Designing a nanobody against a Lachnospiraceae Knr4/Smi1-like protein

How does a binder grip a surface that mixes negative charge with greasy patches? This site on a Knr4/Smi1-like domain-containing protein from Lachnospiraceae sets glutamates and aspartates among aromatic and aliphatic side chains. Hiding the greasy groups from water is favorable, but burying a carboxylate without a polar partner is costly.

The target sequence is: MKEDIESKLSRFNKSTSEVLFHSEKYGDFDKYINEAISGEGFIGEDNYLLLWEKDEIEELNDAYETQEFLSDIILIGSDGGDMAYGINKNGDYIEVPFIGMDDSEVAVVAANFEELIMFVAKKD

The starting nanobody is: DVQLQASGGGSVQAGGSLRLSCVASQNVFSKGVSGWYRQVPGSQRERVALIYKTSTAYAGSVEGRFTISRDNAKNSIYLQMNNLKPEDSAVYYCRANYRSSYWGQGTQVTVSS

Computed backbone of the complex, before any changes:
């Protein structure tokens, strides 16, 4: 299982940044964001994953207007295209479209980073 | 006092193409989220296309037909609109969103059947 994950991450460049996330607006997510992995690259052969740097997360959520459309979610990245990834108040990873963003479009896709990687690797 | 100037709208027959341009007076498209929105009278302004770095997202109704792009050297974003349909008729607005939200004045697109 760990070796299978490591193979899928071979083209994913994890961030080496040591910036800690702290937000007055999104402070309820501090512990989840500080534990989350940042980076970018391909998972498996063809599935792109972008997980934003921690010092970008607050501004990007403001720019995408996450709080206007979603309850109790912070966005943390994307597939490089139409779909955003985020974390909910339970610490689960979610997927939602950037355009047409609404609570009804949120899907819980993973409970931890390893499951997120497996989810991304299986996407068409 | 950042100013965004949208242009490139006009009238076109269904199936035609237009290219919208938006030029900013300062470098505001290189950070944050930028994009194109549209509004039909009496309706809310809706997102059409968004860009952040190399990541792009599109409304389902325009995907495969519209392409957003950015040229940071020219302080500009663009919307290439192909295979236009009457339902694409609207005023199109560009936006730059980094710390503050800046909007262009709009450019009218009219697509005849």
């Amino acid at each position: 299982m760990k070796e299978d994950i490591e193979s899928k991450l071979s083209r994913f460049n994890k961030s080496t940044s040591e910036v800690l996330f702290h937000s007055e607006k999104y402070g309820d997510f501090d512990k989840y964001i500080n534990e989350a992995i940042s980076g970018e690259g391909f998972i498996g052969e063809d599935n792109y994953l972008l997980l934003w740097e921690k010092d970008e997360i607050e501004e990007l959520n403001d720019a995408y207007e996450t709080q206007e459309f979603l309850s109790d979610i912070i966005l943390i990245g994307s597939d490089g295209g139409d779909m955003a990834y985020g974390i909910n108040k339970n610490g689960d990873y979610i997927e939602v479209p950037f355009i047409g963003m609404d609570d009804s479009e949120v899907a819980v896709v993973a409970a931890n980073f390893e499951e997120l990687i497996m989810f991304v690797a299986k996407k068409d | 006092d950042v100013q965004l100037q949208a242009s490139g709208g006009g009238s076109v027959q269904a199936g035609g193409s237009l290219r919208l341009s938006c030029v900013a007076s300062q470098n505001v498209f290189s950070k944050g989220v930028s994009g194109w929105y549209r509004q039909v009278p009496g309706s809310q302004r809706e997102r059409v296309a968004l860009i952040y770095k190399t990541s792009t997202a599109y409304a389902g109704s325009v995907e495969g037909r519209f392409t957003i792009s950015r040229d940071n050297a020219k302080n500009s974003i663009y919307l290439q609109m192909n295979n236009l349909k009457p339902e694409d008729s609207a005023v199109y607005y560009c936006r730059a969103n980094y710390r503050s939200s800046y909007w262009g004045q709009g450019t009218q697109v009219t697509v005849s059947s």

Residues are numbered sequentially along each chain, with no antibody numbering scheme. Every structure and effect described here comes from computational prediction, not measurement.

In the starting model, the binder's Val33, Leu50 and Ala57 cover hydrophobic residues. Its Lys53 forms a salt bridge with target Glu56, while its Arg47 and Arg95 pair with target Glu65. Each trial mutates the incumbent, the best design so far, and is judged against it.

What does Asn97→Ile do in the binder's CDR3? Predicted binding is far weaker. The asparagine rests against target Ala63 and hydrogen-bonds to its backbone, whereas the mutant cannot be placed reliably on the target. A branched hydrocarbon may be ill-suited to this polar spot.

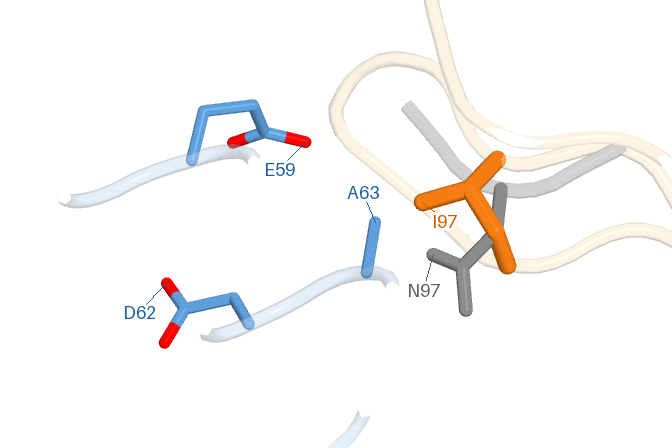
Asn97→Ile overlaid on the incumbent's pose near target Glu59, Asp62 and Ala63, with the old side chain gray, the new one orange and target residues blue. In every panel, a dashed line is a polar contact in that particular model; only those that persist from model to model count as bonds in the text.

How does Ala57→Lys fare in CDR2? It ranks far lower. The alanine's methyl group lies against target Phe98, and with lysine no dependable binding arrangement emerges. A long, charged side chain probably fits badly against that ring, even on an acidic target.

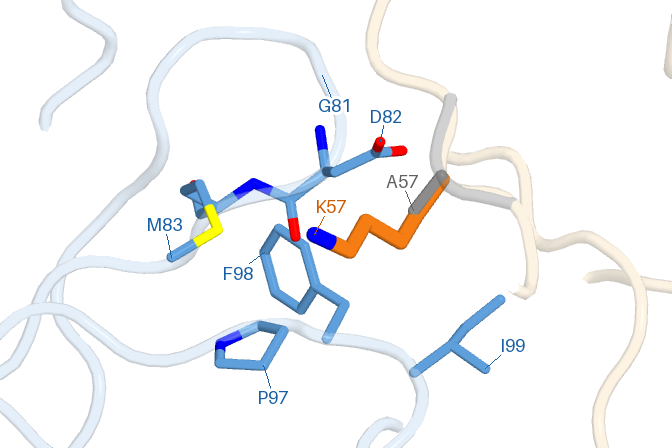
Ala57→Lys overlaid on the incumbent's pose, near target Asp82, Phe98 and Ile99.

Does Ala59→Thr, also in CDR2, make a difference? It is predicted to be neutral, so alanine stays. Both residues only graze target Ile99, which suggests that little depends on this contact.

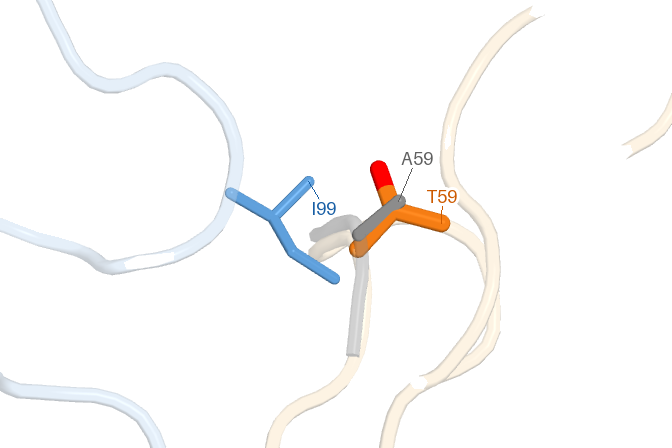
Ala59→Thr beside target Ile99.

What happens when Val33→Tyr brings a ring into CDR1? The mutant is a poorer predicted binder. Valine sits against target Ala63 and Tyr64. With tyrosine the nanobody docks differently, and the new residue meets the target's Leu50, Ser78 and Gly80, hydrogen-bonding to the serine. The ring may be too large for the original space.

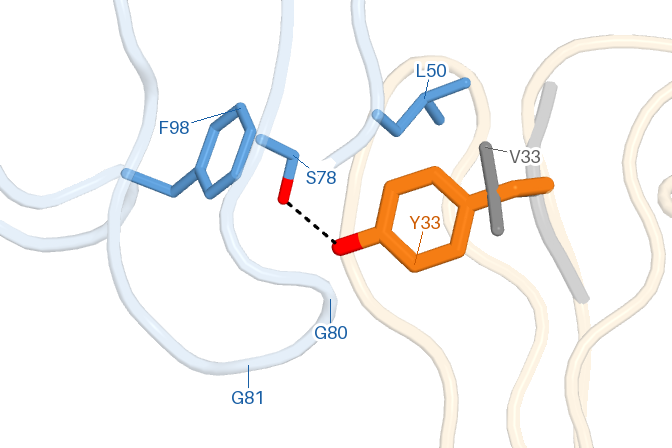
Val33→Tyr near target Leu50, Ser78 and Gly80, with the old binder overlaid on the new pose.

Where does Tyr52→Asn in CDR2 leave the design? It ranks much lower. Tyrosine hydrogen-bonds to target Glu56 and leans on target Leu60, while asparagine bonds to target Tyr64 instead. The binder shifts, losing its Lys53 salt bridge and the backbone hydrogen bonds from its Thr56 and Arg99 to target Gly80 and Glu59. The tyrosine seems to hold those residues in register.

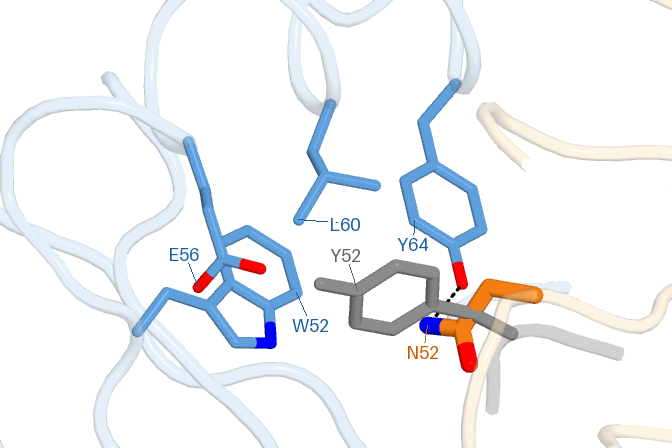
Tyr52→Asn with target Trp52, Glu56, Leu60 and Tyr64.

What is the effect of Tyr58→Glu in CDR2? Predicted binding is weaker. The backbone hydrogen bond to target Asp82 survives, but the new carboxylate lies near that aspartate and probably repels it. Binder Arg47 also loses its bond to the backbone of target Phe98, although binder Glu63 no longer sits close to Asp82.

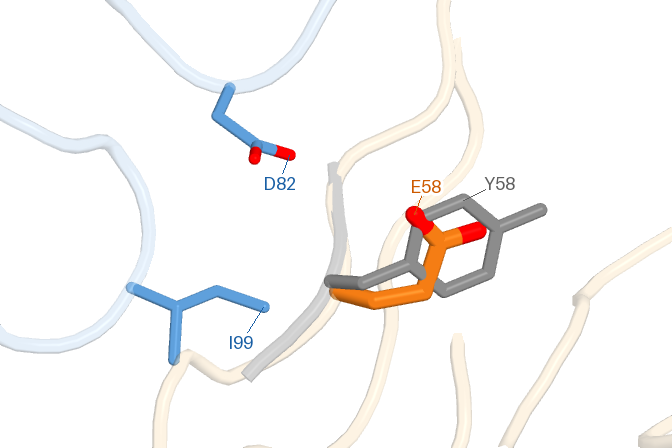
Tyr58→Glu with target Asp82 and Ile99.

How does CDR3 respond to Asn97→His? This mutant is a better predicted binder and becomes the incumbent. Histidine gives up the hydrogen bond to target Ala63 but lies against both that residue and target Asp62, while binder Arg95 now bonds to the Ala63 backbone. A flat, polar ring may extend the contact while the arginine keeps the backbone satisfied.

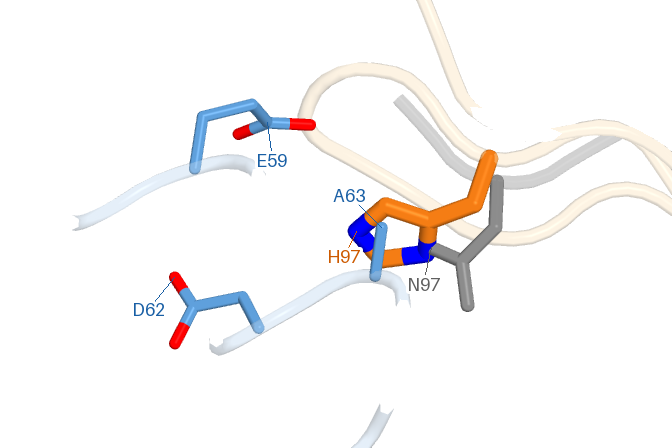
Asn97→His with target Glu59, Asp62 and Ala63.

With His97 in place, what does Val33→Ile do? It is predicted to be strongly deleterious. Isoleucine keeps valine's contacts with target Ala63 and Tyr64 and also reaches target Leu60. However, binder Arg47 loses touch with target Phe69, and binder His97 with target Asp62. One extra carbon may be enough to wedge the surfaces apart.

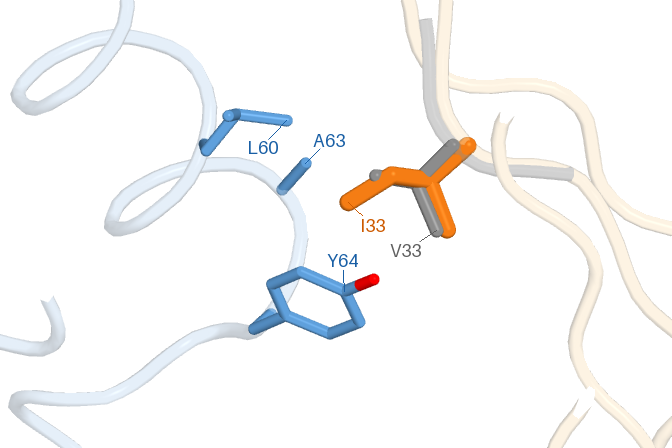
Val33→Ile with target Leu60, Ala63 and Tyr64.

What comes of Tyr58→Leu in CDR2? Predicted binding is about the same, and the incumbent stands. Either residue makes the backbone hydrogen bond to target Asp82. The ring therefore looks dispensable, which points to charge as glutamate's likely problem.

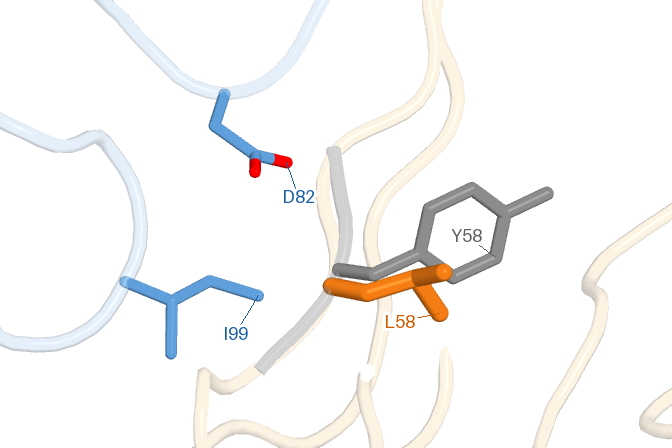
Tyr58→Leu with target Asp82 and Ile99.

How does Ser55→Arg, a new positive charge in CDR2, play out? The result is a far poorer predicted binder. Serine nestles against target Gly80, whereas arginine forms a salt bridge with target Glu40 in a different docking arrangement. There may be too little room for it beside the glycine.

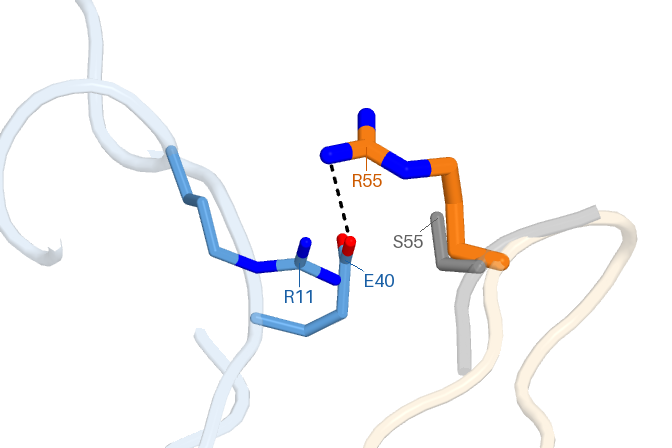
Ser55→Arg near target Arg11 and Glu40, with the old binder overlaid on the new pose.

And Leu50→Arg, in the binder's CDR2? Predicted binding is much weaker. Leucine touches target Tyr64 and Ile99, and the mutant finds no convincing placement. The likely cost is forcing a charge into a hydrophobic contact.

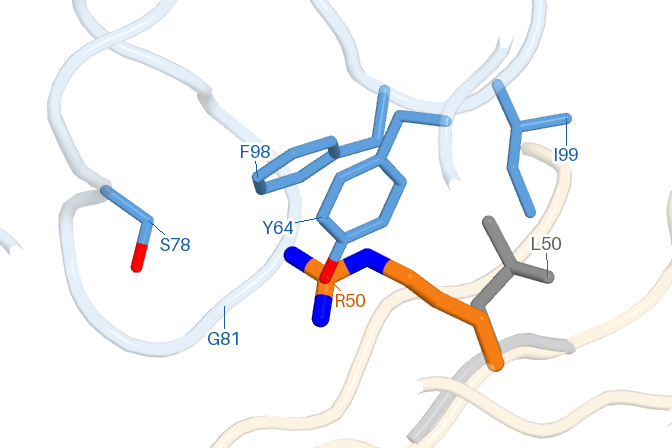
Binder Leu50→Arg overlaid on the incumbent's pose, near target Tyr64, Phe98 and Ile99.

What does Val33→Tyr do now that the binder carries His97? It again ranks lower. The nanobody reorients, trading valine's contacts with target Ala63 and Tyr64 for contacts with target Leu50 and Gly80 and a hydrogen bond to target Ser78. Together with the isoleucine result, this suggests a size limit.

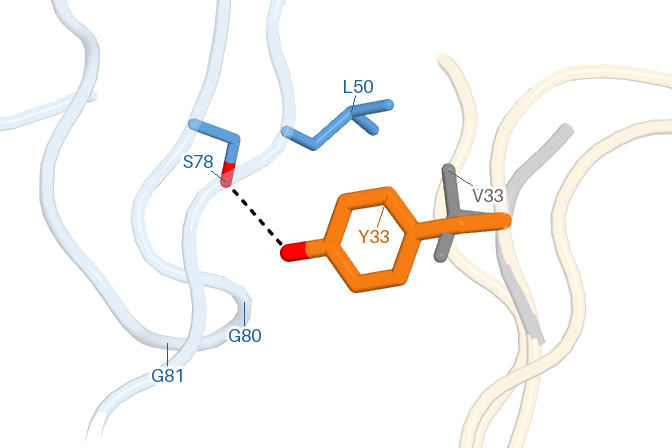
Val33→Tyr near target Leu50, Ser78, Gly80 and Gly81, with the old binder superimposed on the new pose.

What if Tyr52→Trp swaps one aromatic for another in CDR2? The mutation is predicted to be highly deleterious. Tyrosine's contacts with target Glu56 and Leu60 vanish, and tryptophan finds no lasting partner. The binder shifts, and its Arg47 comes off target Ile99. Since asparagine also fares badly, the position seems to need tyrosine's particular shape and hydroxyl.

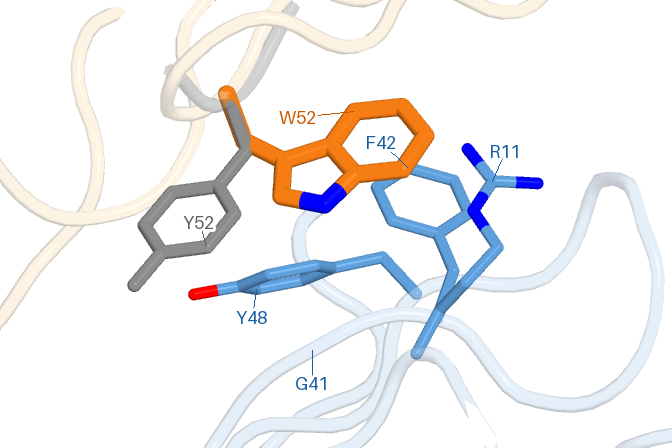
Tyr52→Trp near target Arg11, Phe42 and Tyr48, with the old binder overlaid on the new pose.

How does Thr56→Leu in CDR2 compare? Predicted binding is stronger, and Leu56 joins His97 in the incumbent. Threonine makes a backbone-to-backbone hydrogen bond with target Gly80, whereas leucine only brushes target Gly80, Gly81 and Asp82. These contacts do not explain the gain.

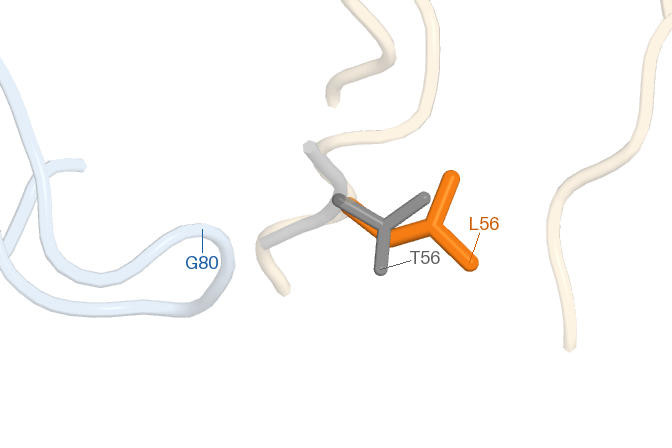
Thr56→Leu beside target Gly80.

What follows from Arg95→Pro in CDR3? The mutant ranks far lower. Arginine lies along target Glu65, forms a salt bridge with it and hydrogen-bonds to the backbone of target Ala63. Proline keeps no consistent contact and may also distort the loop. Binder Leu56 gains a backbone bond to target Gly80, evidently too little to compensate.

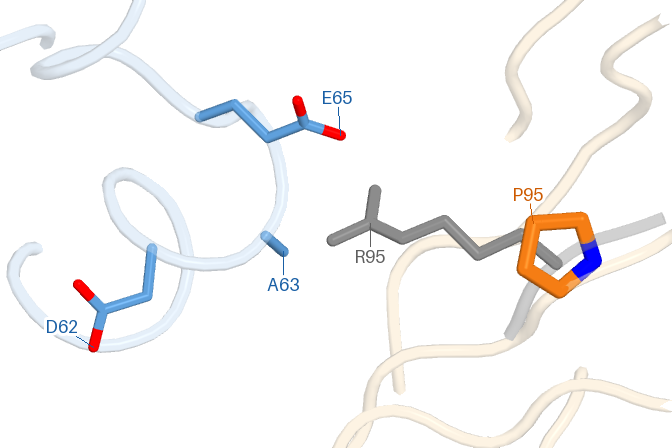
Arg95→Pro with target Asp62, Ala63 and Glu65.

What does His97→Glu do in the same loop? It makes a much poorer predicted binder. Histidine's contacts with target Asp62 and Ala63 give way to another binding mode, in which glutamate hydrogen-bonds to target Ser78 and touches target Phe98. Repulsion from the acidic helix is a plausible cause. Of the residues tried here, the polar ones without a negative charge fare best.

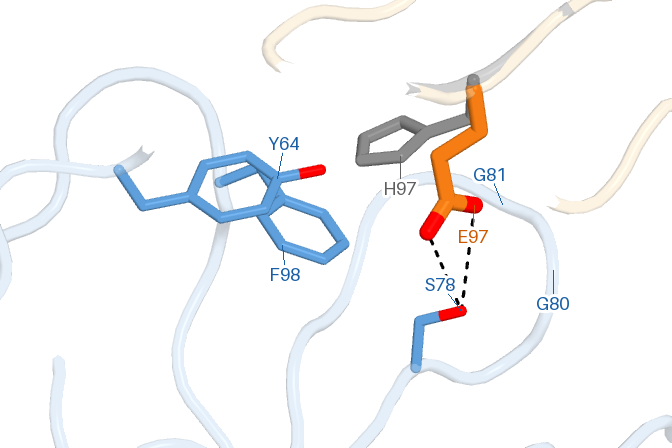
His97→Glu near target Tyr64, Ser78 and Phe98, with the old binder overlaid on the new pose.

The best design overall carries Asn97→His and Thr56→Leu. It ranks far higher than the start, and its interface is predicted with confidence.

Its sequence is: DVQLQASGGGSVQAGGSLRLSCVASQNVFSKGVSGWYRQVPGSQRERVALIYKTSLAYAGSVEGRFTISRDNAKNSIYLQMNNLKPEDSAVYYCRAHYRSSYWGQGTQVTVSS

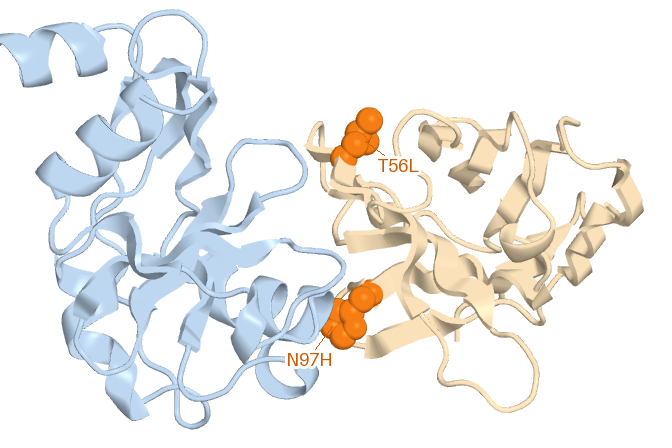
The final complex, with the target pale blue, the binder pale orange and the side chains from Thr56→Leu and Asn97→His as orange spheres.

What, then, does this target want from a binder? The predictions favor positive charge placed directly at its acids: binder Arg47 and Arg95 at target Glu65, joined by a hydrogen bond from binder Tyr37, and binder Lys53 at target Glu56. Of these, only Arg95 is tested by mutation. They also favor closely fitting nonpolar residues, with binder Val33, Leu50 and Ala57 covering target Ala63, Tyr64, Phe98 and Ile99, and tyrosine at binder position 52 spanning target Glu56 and Leu60.

Elsewhere on the binder, the predictions prefer histidine at 97, leucine at 56 and the small serine at 55, while 58 tolerates leucine and 59 threonine. They disfavor extra bulk at 33, long basic side chains at 50, 55 and 57, glutamate at 58 or 97, isoleucine at 97 and proline at 95. They also warn against prizing a new hydrogen bond or salt bridge when it comes with a displaced binder.